# A nanobody against plant SRP19, substitution by substitution

The starting design is a nanobody (VHH) modelled against a helix and a neighbouring strand of the signal recognition particle 19 kDa protein (SRP19) from flowering plants (Mesangiospermae).

Target sequence: MNGEVPNIKKWVVFYPVYINSKKTVAEGRRISLAKACENPTCVEIADCCNHLKVPNAIEIDKAYPRDFMQRGRVRVQLKKEDGTLWNPAISSRKQLMLQVAELVPRHPGRTKKQEAPSTSSAAAGSSKPGKGGRKKR

Starting nanobody: EVQLVESGGGLVQPGGSLTLSCAASGFTISDYNMAWYRQAPGKKRELVAFINVDGIPSYMDSVKGRFTISRDNAKNSVYLQMNSLRAEDTAVYYCAALRIGPNGLSWGQGTLVTVSS

Structure prediction before any mutation:
């Protein structure tokens, strides 16, 4: 976008549909259903990449070619400029997809109200004032 | 305690500019992807701009060329420069820090941006 953006066009493309258990292989899923996760978002995928120490960038509105309703993709750099891996356990997009798919269900936004030691509010950004401790909303 | 405090919102005419700021405390933003979301009345919160740990930005199509996200890890702050504002940009803008792990997603209270003549 601006002149400071590194050239990520050579980075590997990771569409959320690749690991989405709610999509079929014909719709774009590229891992087995048993290993897939439900409706992953680009933000979740990018955060999983940070956890795995893999450089990443989101392209917010880039649609999956076969379905314009599937918006967003993640660019990931598997190898450094010298050809060595950022994460030795991840040498291919397939390996990254499998690791990310395992991590996404553990993302804080999916684990209901985990009382994190850091005192972060799991309800930040969404919940009704009376949600905590209520048996109904 | 982890906190994100947004500021810089206000009332502005179409074509105007605002700079939003997000000050983080209780953690260091250098390890986090940071983002700005916005929520207009009656709409779902949407991702507007994202900046990864290495400073690589990304924008939704409707704001490309008008908005610039930046981070200043030394000041523990994230910014959103908004130019050429339009009525459709009216929303509450939220800063977010995202990380897998026990330190989860954090949101600020938001800052209201109103674009109206």
């Amino acid at each position: 976008m601006n002149g400071e953006v590194p050239n990520i066009k050579k980075w590997v493309v990771f569409y959320p549909v690749y690991i989405n258990s709610k999509k079929t292989v014909a719709e774009g899923r590229r891992i087995s259903l048993a290993k897939a996760c439900e409706n992953p978002t680009c933000v979740e995928i990018a955060d999983c990449c940070n956890h795995l120490k893999v450089p990443n960038a989101i392209e917010i509105d880039k649609a999956y070619p076969r379905d314009f309703m599937q918006r967003g993709r993640v660019r990931v750099q598997l190898k450094k400029e010298d050809g060595t891996l950022w994460n030795p356990a991840i040498s291919s997009r397939k390996q990254l997809m499998l690791q990310v798919a395992e991590l996404v269900p553990r993302h804080p936004g999916r684990t209901k109200k985990q009382e994190a030691p850091s005192t972060s509010s799991a309800a930040a950004g969404s919940s009704k004032p009376g949600k905590g401790g209520r048996k109904k909303r | 305690e982890v906190q994100l405090v947004e500021s810089g919102g206000g009332l502005v005419q179409p074509g105007g500019s605002l700079t939003l700021s997000c000050a983080a405390s209780g953690f260091t933003i250098s390890d986090y992807n940071m983002a700005w979301y916005r929520q207009a009345p009656g709409k779902k919160r949407e991702l507007v701009a994202f900046i990864n740990v290495d400073g690589i930005p990304s924008y939704m199509d409707s704001v490309k060329g008008r908005f610039t996200i930046s981070r200043d890890n030394a000041k523990n702050s994230v910014y959103l420069q908004m130019n050429s504002l339009r009525a459709e940009d009216t929303a509450v803008y939220y800063c977010a820090a995202l990380r897998i792990g026990p330190n989860g997603l954090s949101w600020g209270q938001g800052t209201l941006v109103t674009v109206s003549s």

All structures and binding effects described here are computed predictions, and none is an experimental measurement. Residues are numbered sequentially along each chain, without an antibody numbering scheme.

The binder's CDR2 follows the target strand. Binder N52 hydrogen-bonds to the backbone of target N56, and binder S58 to that of target I58 and I60, with the binder's L47, F50 and I56 adding nonpolar contacts around them. At the helix, N33 of CDR1 hydrogen-bonds to target N50, while L98 and I100 of CDR3 cover the surface from target V43 to H51. Binder D61 and K64 lie near like charges, target D61 and K62.

Each round is compared with the baseline, the best design up to that point.

## 1. N52L

Binder N52, in CDR2, hydrogen-bonds to the backbone of target N56. Replacing it with leucine is predicted to impair binding severely, and the variant cannot be placed reliably on the target. Leucine is similar in size but lacks the amide, so it probably leaves a backbone group without its partner. The starting design remains the baseline.

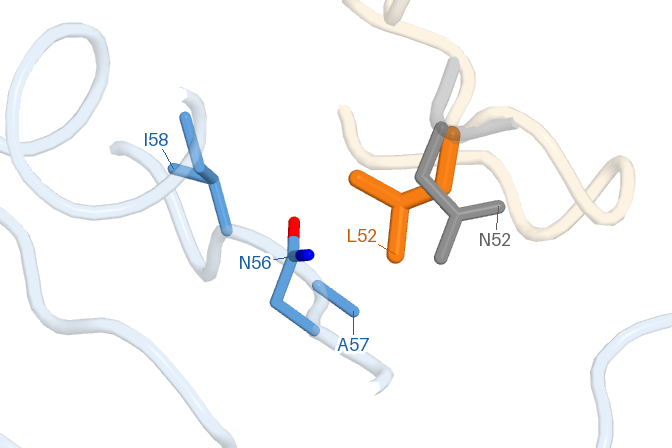
N52L overlaid on the baseline pose near target N56, A57 and I58, with the old side chain gray, the new one orange and target residues blue. The close-ups each come from a single predicted structure, whose polar contacts are dashed; the text follows the consensus of the predictions, so the two can differ.

## 2. L105Y

In CDR3, L105 only grazes target P108. With tyrosine there, computed binding is essentially unchanged. The pose shifts and the ring meets target V43 and H107, but these new contacts bring no evident gain, and the substitution is not kept.

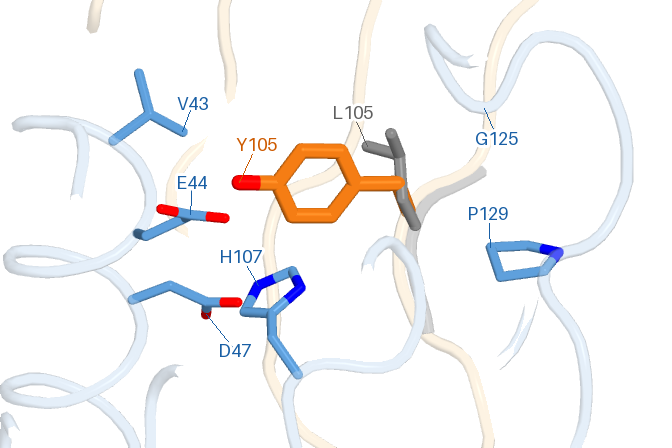
L105Y with nearby target residues, including V43, E44, D47 and H107.

## 3. N33F

Phenylalanine replaces N33, the CDR1 residue that hydrogen-bonds to target N50. The variant scores far below the baseline and is dropped. No dependable model of the complex emerges, so the cause is uncertain: the ring cannot supply the hydrogen bond, and it may also crowd the helix.

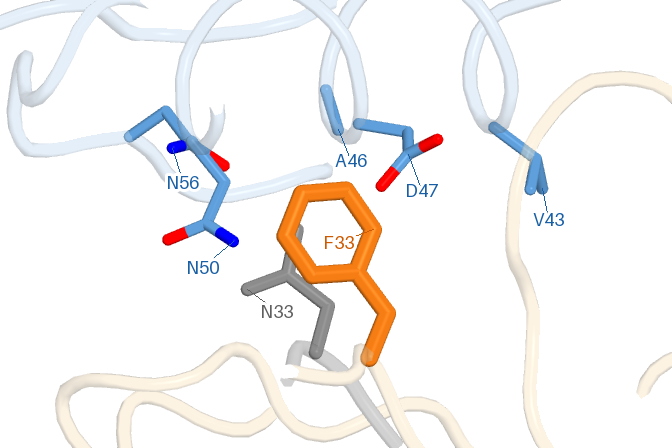
N33F beside target V43, A46, D47, N50 and N56.

## 4. I56Y/S58F

Two CDR2 residues become aromatic. Binder I56 rests against target P6, I8, W11 and A57, while binder S58 hydrogen-bonds to the backbone of target I58 and I60. Predicted affinity is much lower, with no well-defined binding mode, and neither substitution is retained. Lost hydrogen bonds and excess bulk are both plausible causes, but this round cannot apportion the damage.

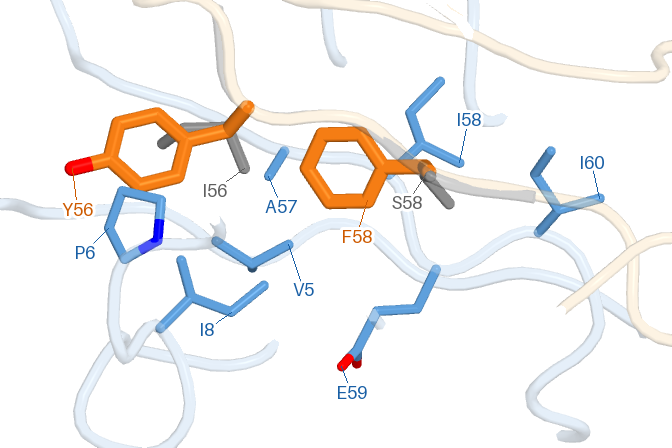
I56Y/S58F overlaid on the baseline pose, with target V5, P6, I8 and A57 through I60.

## 5. G104N

G104 in CDR3, which makes only glancing contact with target P108, becomes asparagine. The substitution is predicted to be harmless but no real help. The new side chain leans on that proline, probably too small a contact to matter, and the baseline keeps its glycine.

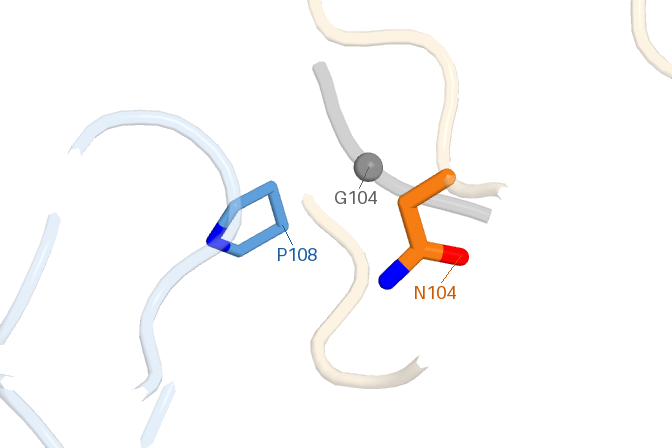
G104N next to target P108.

## 6. S58K

Binder S58 now changes alone, trading the hydroxyl that bonds to the backbone of target I58 and I60 for a long, charged lysine. Computed binding goes down sharply, and the binder's placement becomes uncertain. Together with round 4, this suggests that the site needs a short polar side chain able to sit close to the strand. Serine stays.

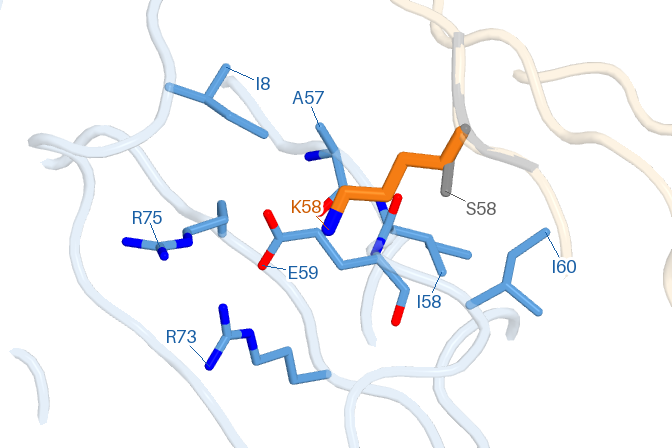
S58K overlaid on the baseline pose, with target I8, A57 through I60, R73 and R75.

## 7. L98F

L98 in CDR3 lies against target V43 and is replaced by phenylalanine. This is predicted to improve binding greatly. The ring keeps that contact and reaches target D47. The pose also adjusts, bringing binder F50 onto target V43 and binder V53 onto target N50. A broader hydrophobic side chain seems to seat the nanobody better on the helix. The L98F design becomes the baseline.

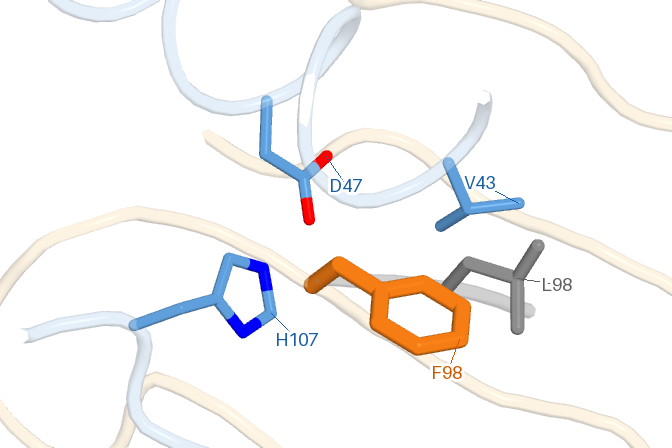
L98F with target V43, D47 and H107.

## 8. L105V

In the new baseline, binder L105 sits against target P108. Shortened to valine, it gives a variant that scores far below that baseline. The pose moves, and the valine merely brushes target H107, P108, G109 and Q114. In this version of CDR3, the shorter side chain may be unable to settle against the target loop. Leucine is retained.

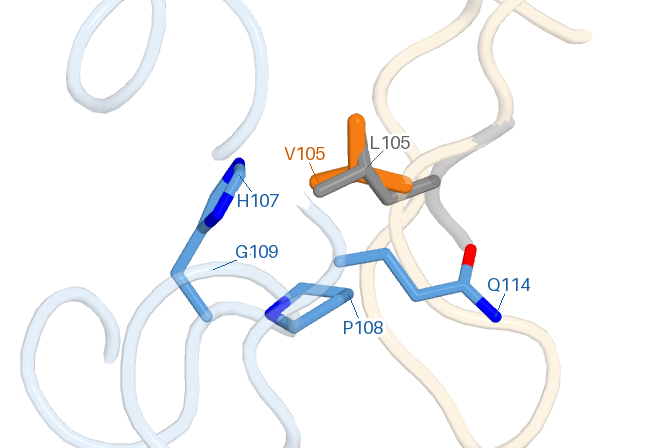
L105V near target H107, P108, G109 and Q114.

## 9. I100Y

Tyrosine replaces I100 of CDR3, which nestles among target D47, C48, H51 and H107. Predicted affinity is higher. The tyrosine keeps those neighbours, extends to target L103 and R106, and hydrogen-bonds to the L103 backbone, apparently filling the space between the two helices more completely.

As the pose shifts, binder N33 regains its bond to target N50 and binder I56 its contact with target A57. Binder F50, V53 and P57 lose touch with target A46, N50 and V5, respectively. The baseline is now L98F/I100Y.

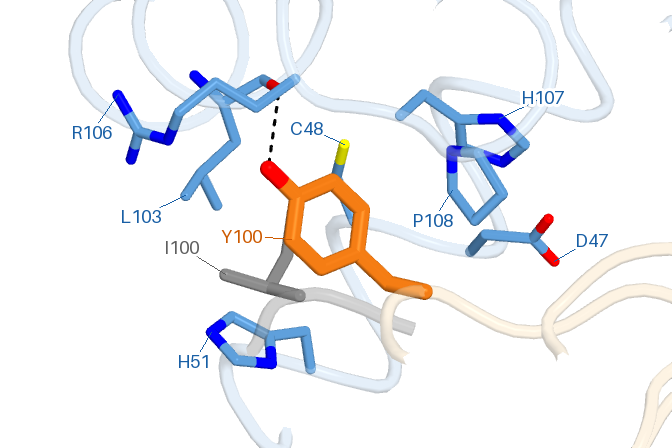
I100Y among target D47, C48, H51, L103, R106 and H107.

## 10. S106I

S106 in CDR3 has no persistent contact with the target. Changing it to isoleucine leaves computed binding about level. The larger side chain finds no steady partner either, which probably explains the indifference, and it is not adopted.

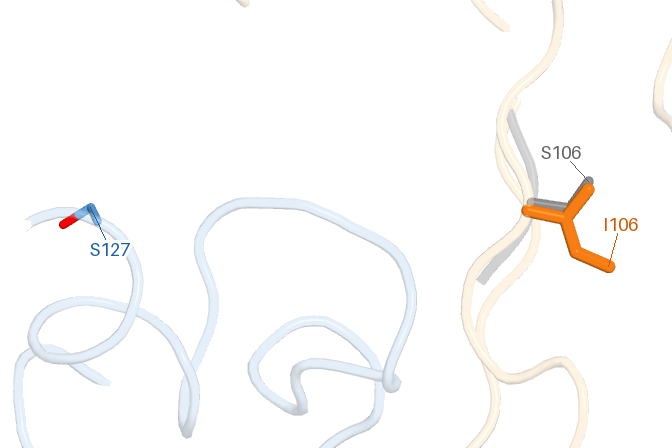
S106I with target S127.

## 11. Y100G

Glycine removes the side chain of binder Y100, which spans target D47, C48, H51, L103, R106 and H107. The substitution is predicted to be very harmful. In the shifted pose, this position makes only a backbone hydrogen bond to target D47. Binder N33 loses its own bond to D47, and binder I56 parts from target A57. An emptied pocket, perhaps with a more flexible loop, appears to unsettle the wider interface. Tyrosine stays.

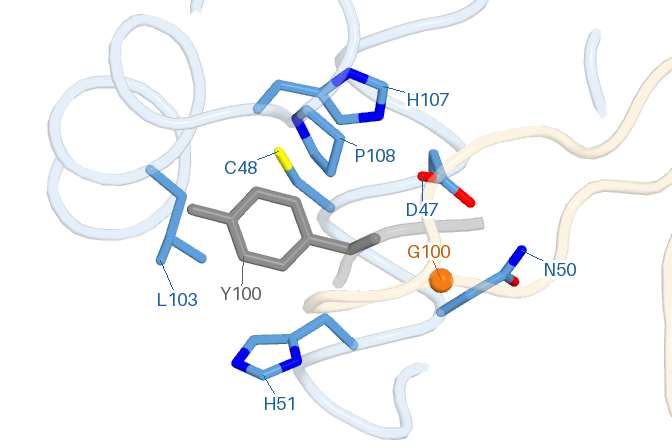
Y100G with target D47, C48, N50, H51, L103 and H107.

## 12. Y100F

Phenylalanine removes only the hydroxyl of binder Y100, the group that bonds to the backbone of target L103. The variant scores on a par with the baseline. The hydrogen bond is gone, but the ring touches all the same residues, suggesting that aromatic packing supplies most of this position's value. The baseline keeps Y100.

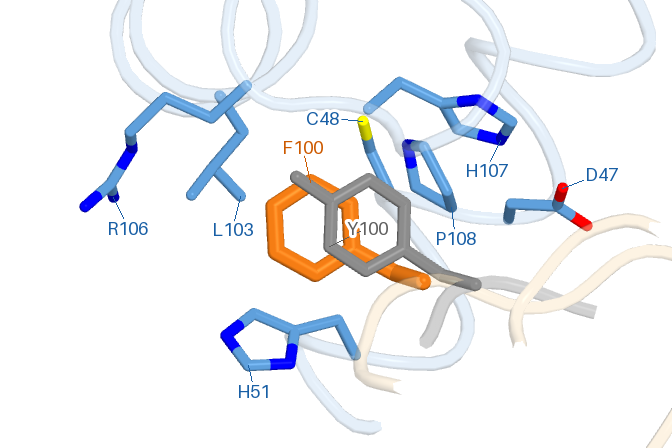
Y100F among target D47, C48, H51, L103, R106 and H107.

## 13. I56A

In CDR2, I56 now contacts target P6 and A57. Trimming it to alanine is predicted to impair binding strongly. Alanine holds no lasting contact with the target, so isoleucine's reach is probably needed to cover this nonpolar patch between the N-terminal segment and the strand. The substitution is discarded.

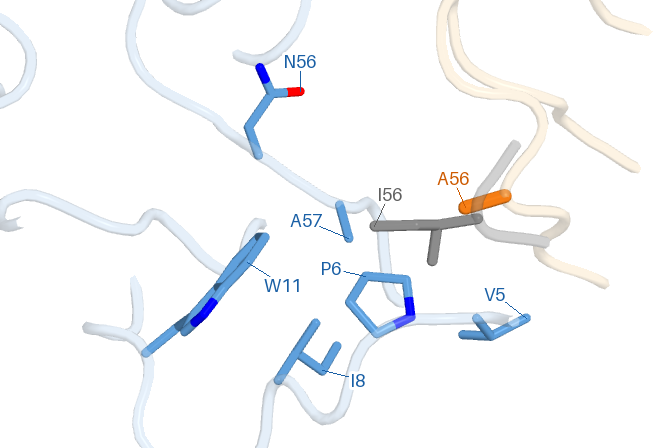
I56A near target V5, P6, I8, W11, N56 and A57.

## 14. G101S/L105V

Two CDR3 residues change together. Binder G101 skims target P108, and binder L105 is by now only loosely in touch with target P108 and G109. The pair is predicted to be helpful, and both substitutions join the baseline.

Binder S101 still makes little contact, but the pose shifts and V105 fits against target P108, G109 and Q114, its backbone hydrogen-bonding to Q114. More of the target's C-terminal tail is engaged too: binder N103 bonds to target Q114, binder R45 bonds to the backbone of target P117, and binder Y94 lies against that proline.

L105V alone was predicted to be very harmful in round 8, before I100Y was present. Serine may reshape the loop to suit valine, or Y100 may have changed its setting. Neither member of the pair can be credited alone.

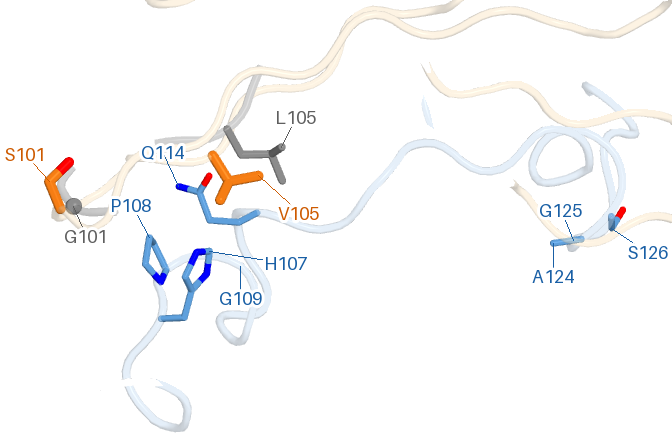
G101S/L105V with nearby target residues, including H107, P108, G109 and Q114.

## 15. F50L

Leucine replaces F50 of CDR2, which touches target V43 and I58. Predicted affinity hardly moves. The leucine gives up target V43 but keeps target I58, which binder S58 now also contacts. A smaller hydrophobic residue seems sufficient here, though the baseline retains phenylalanine.

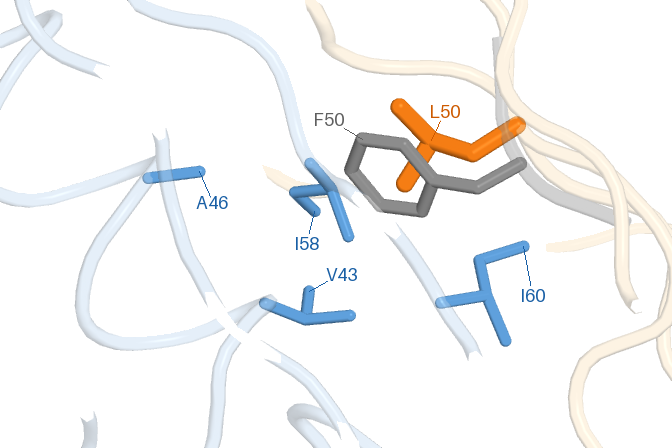
F50L with target V43, A46, I58 and I60.

## 16. Y100L/V105Y

Binder Y100, lodged between the target helices, becomes leucine, while binder V105, set against target P108, G109 and Q114, becomes tyrosine. Computed binding goes down steeply, and the baseline stands.

The leucine contacts target C48, H51, H107 and P108 but no longer reaches D47, L103 or R106. The new tyrosine only grazes target P108 and E115. Hydrogen bonds from binder N33 to target N50 and from binder R45 to target P117 also disappear, and new contacts by binder F50 and F98 do not compensate. Both an underfilled pocket and a disturbed tail could contribute, but their shares cannot be separated.

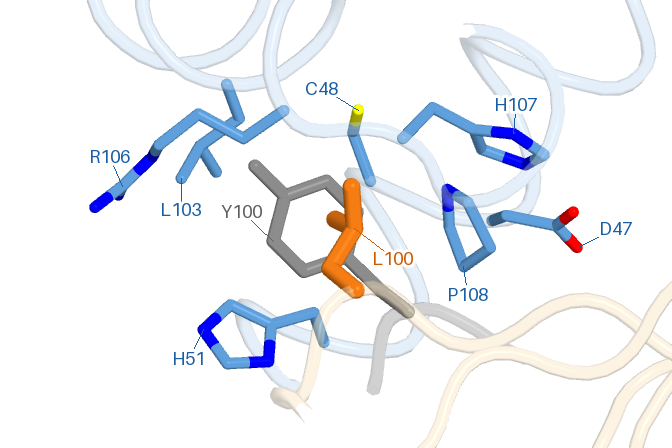
Y100L among target D47, C48, H51, L103, R106, H107 and P108.

## The resulting design

The best design is L98F/I100Y/G101S/L105V, from round 14. It scores far above the starting nanobody, and its interface is modelled with confidence.

Final sequence: EVQLVESGGGLVQPGGSLTLSCAASGFTISDYNMAWYRQAPGKKRELVAFINVDGIPSYMDSVKGRFTISRDNAKNSVYLQMNSLRAEDTAVYYCAAFRYSPNGVSWGQGTLVTVSS

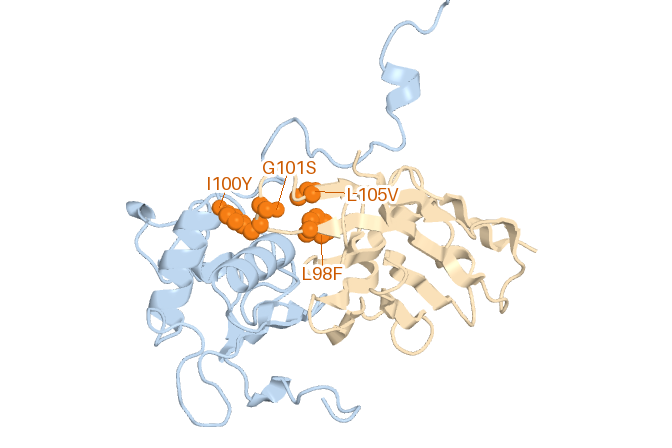
The final complex, with the target pale blue, the binder pale orange and the side chains that differ from the start as orange spheres.

## What this target wants from a binder

Along the target strand, the predictions favor short polar side chains at binder positions 52 and 58, where asparagine and serine hydrogen-bond to the backbone. Beside them, position 56 appears to need a nonpolar side chain with isoleucine's reach, while position 50 accepts leucine or phenylalanine.

On the helical surface, they favor asparagine at binder position 33, facing target D47 and N50, and aromatic rings in CDR3: phenylalanine at 98 over target V43, and tyrosine or phenylalanine at 100 between target H51 and H107. Toward the tail, they favor binder S101 and V105 as a pair, tested only with F98 and Y100 in place.

The predictions argue against putting bulky or nonpolar residues in place of the hydrogen-bonding side chains at binder positions 33, 52 and 58, and against stripping down positions 56 and 100. Enlarging the peripheral residues at 104 and 106 brings no computed benefit, and a result at 105 should not be assumed to transfer from one version of CDR3 to another.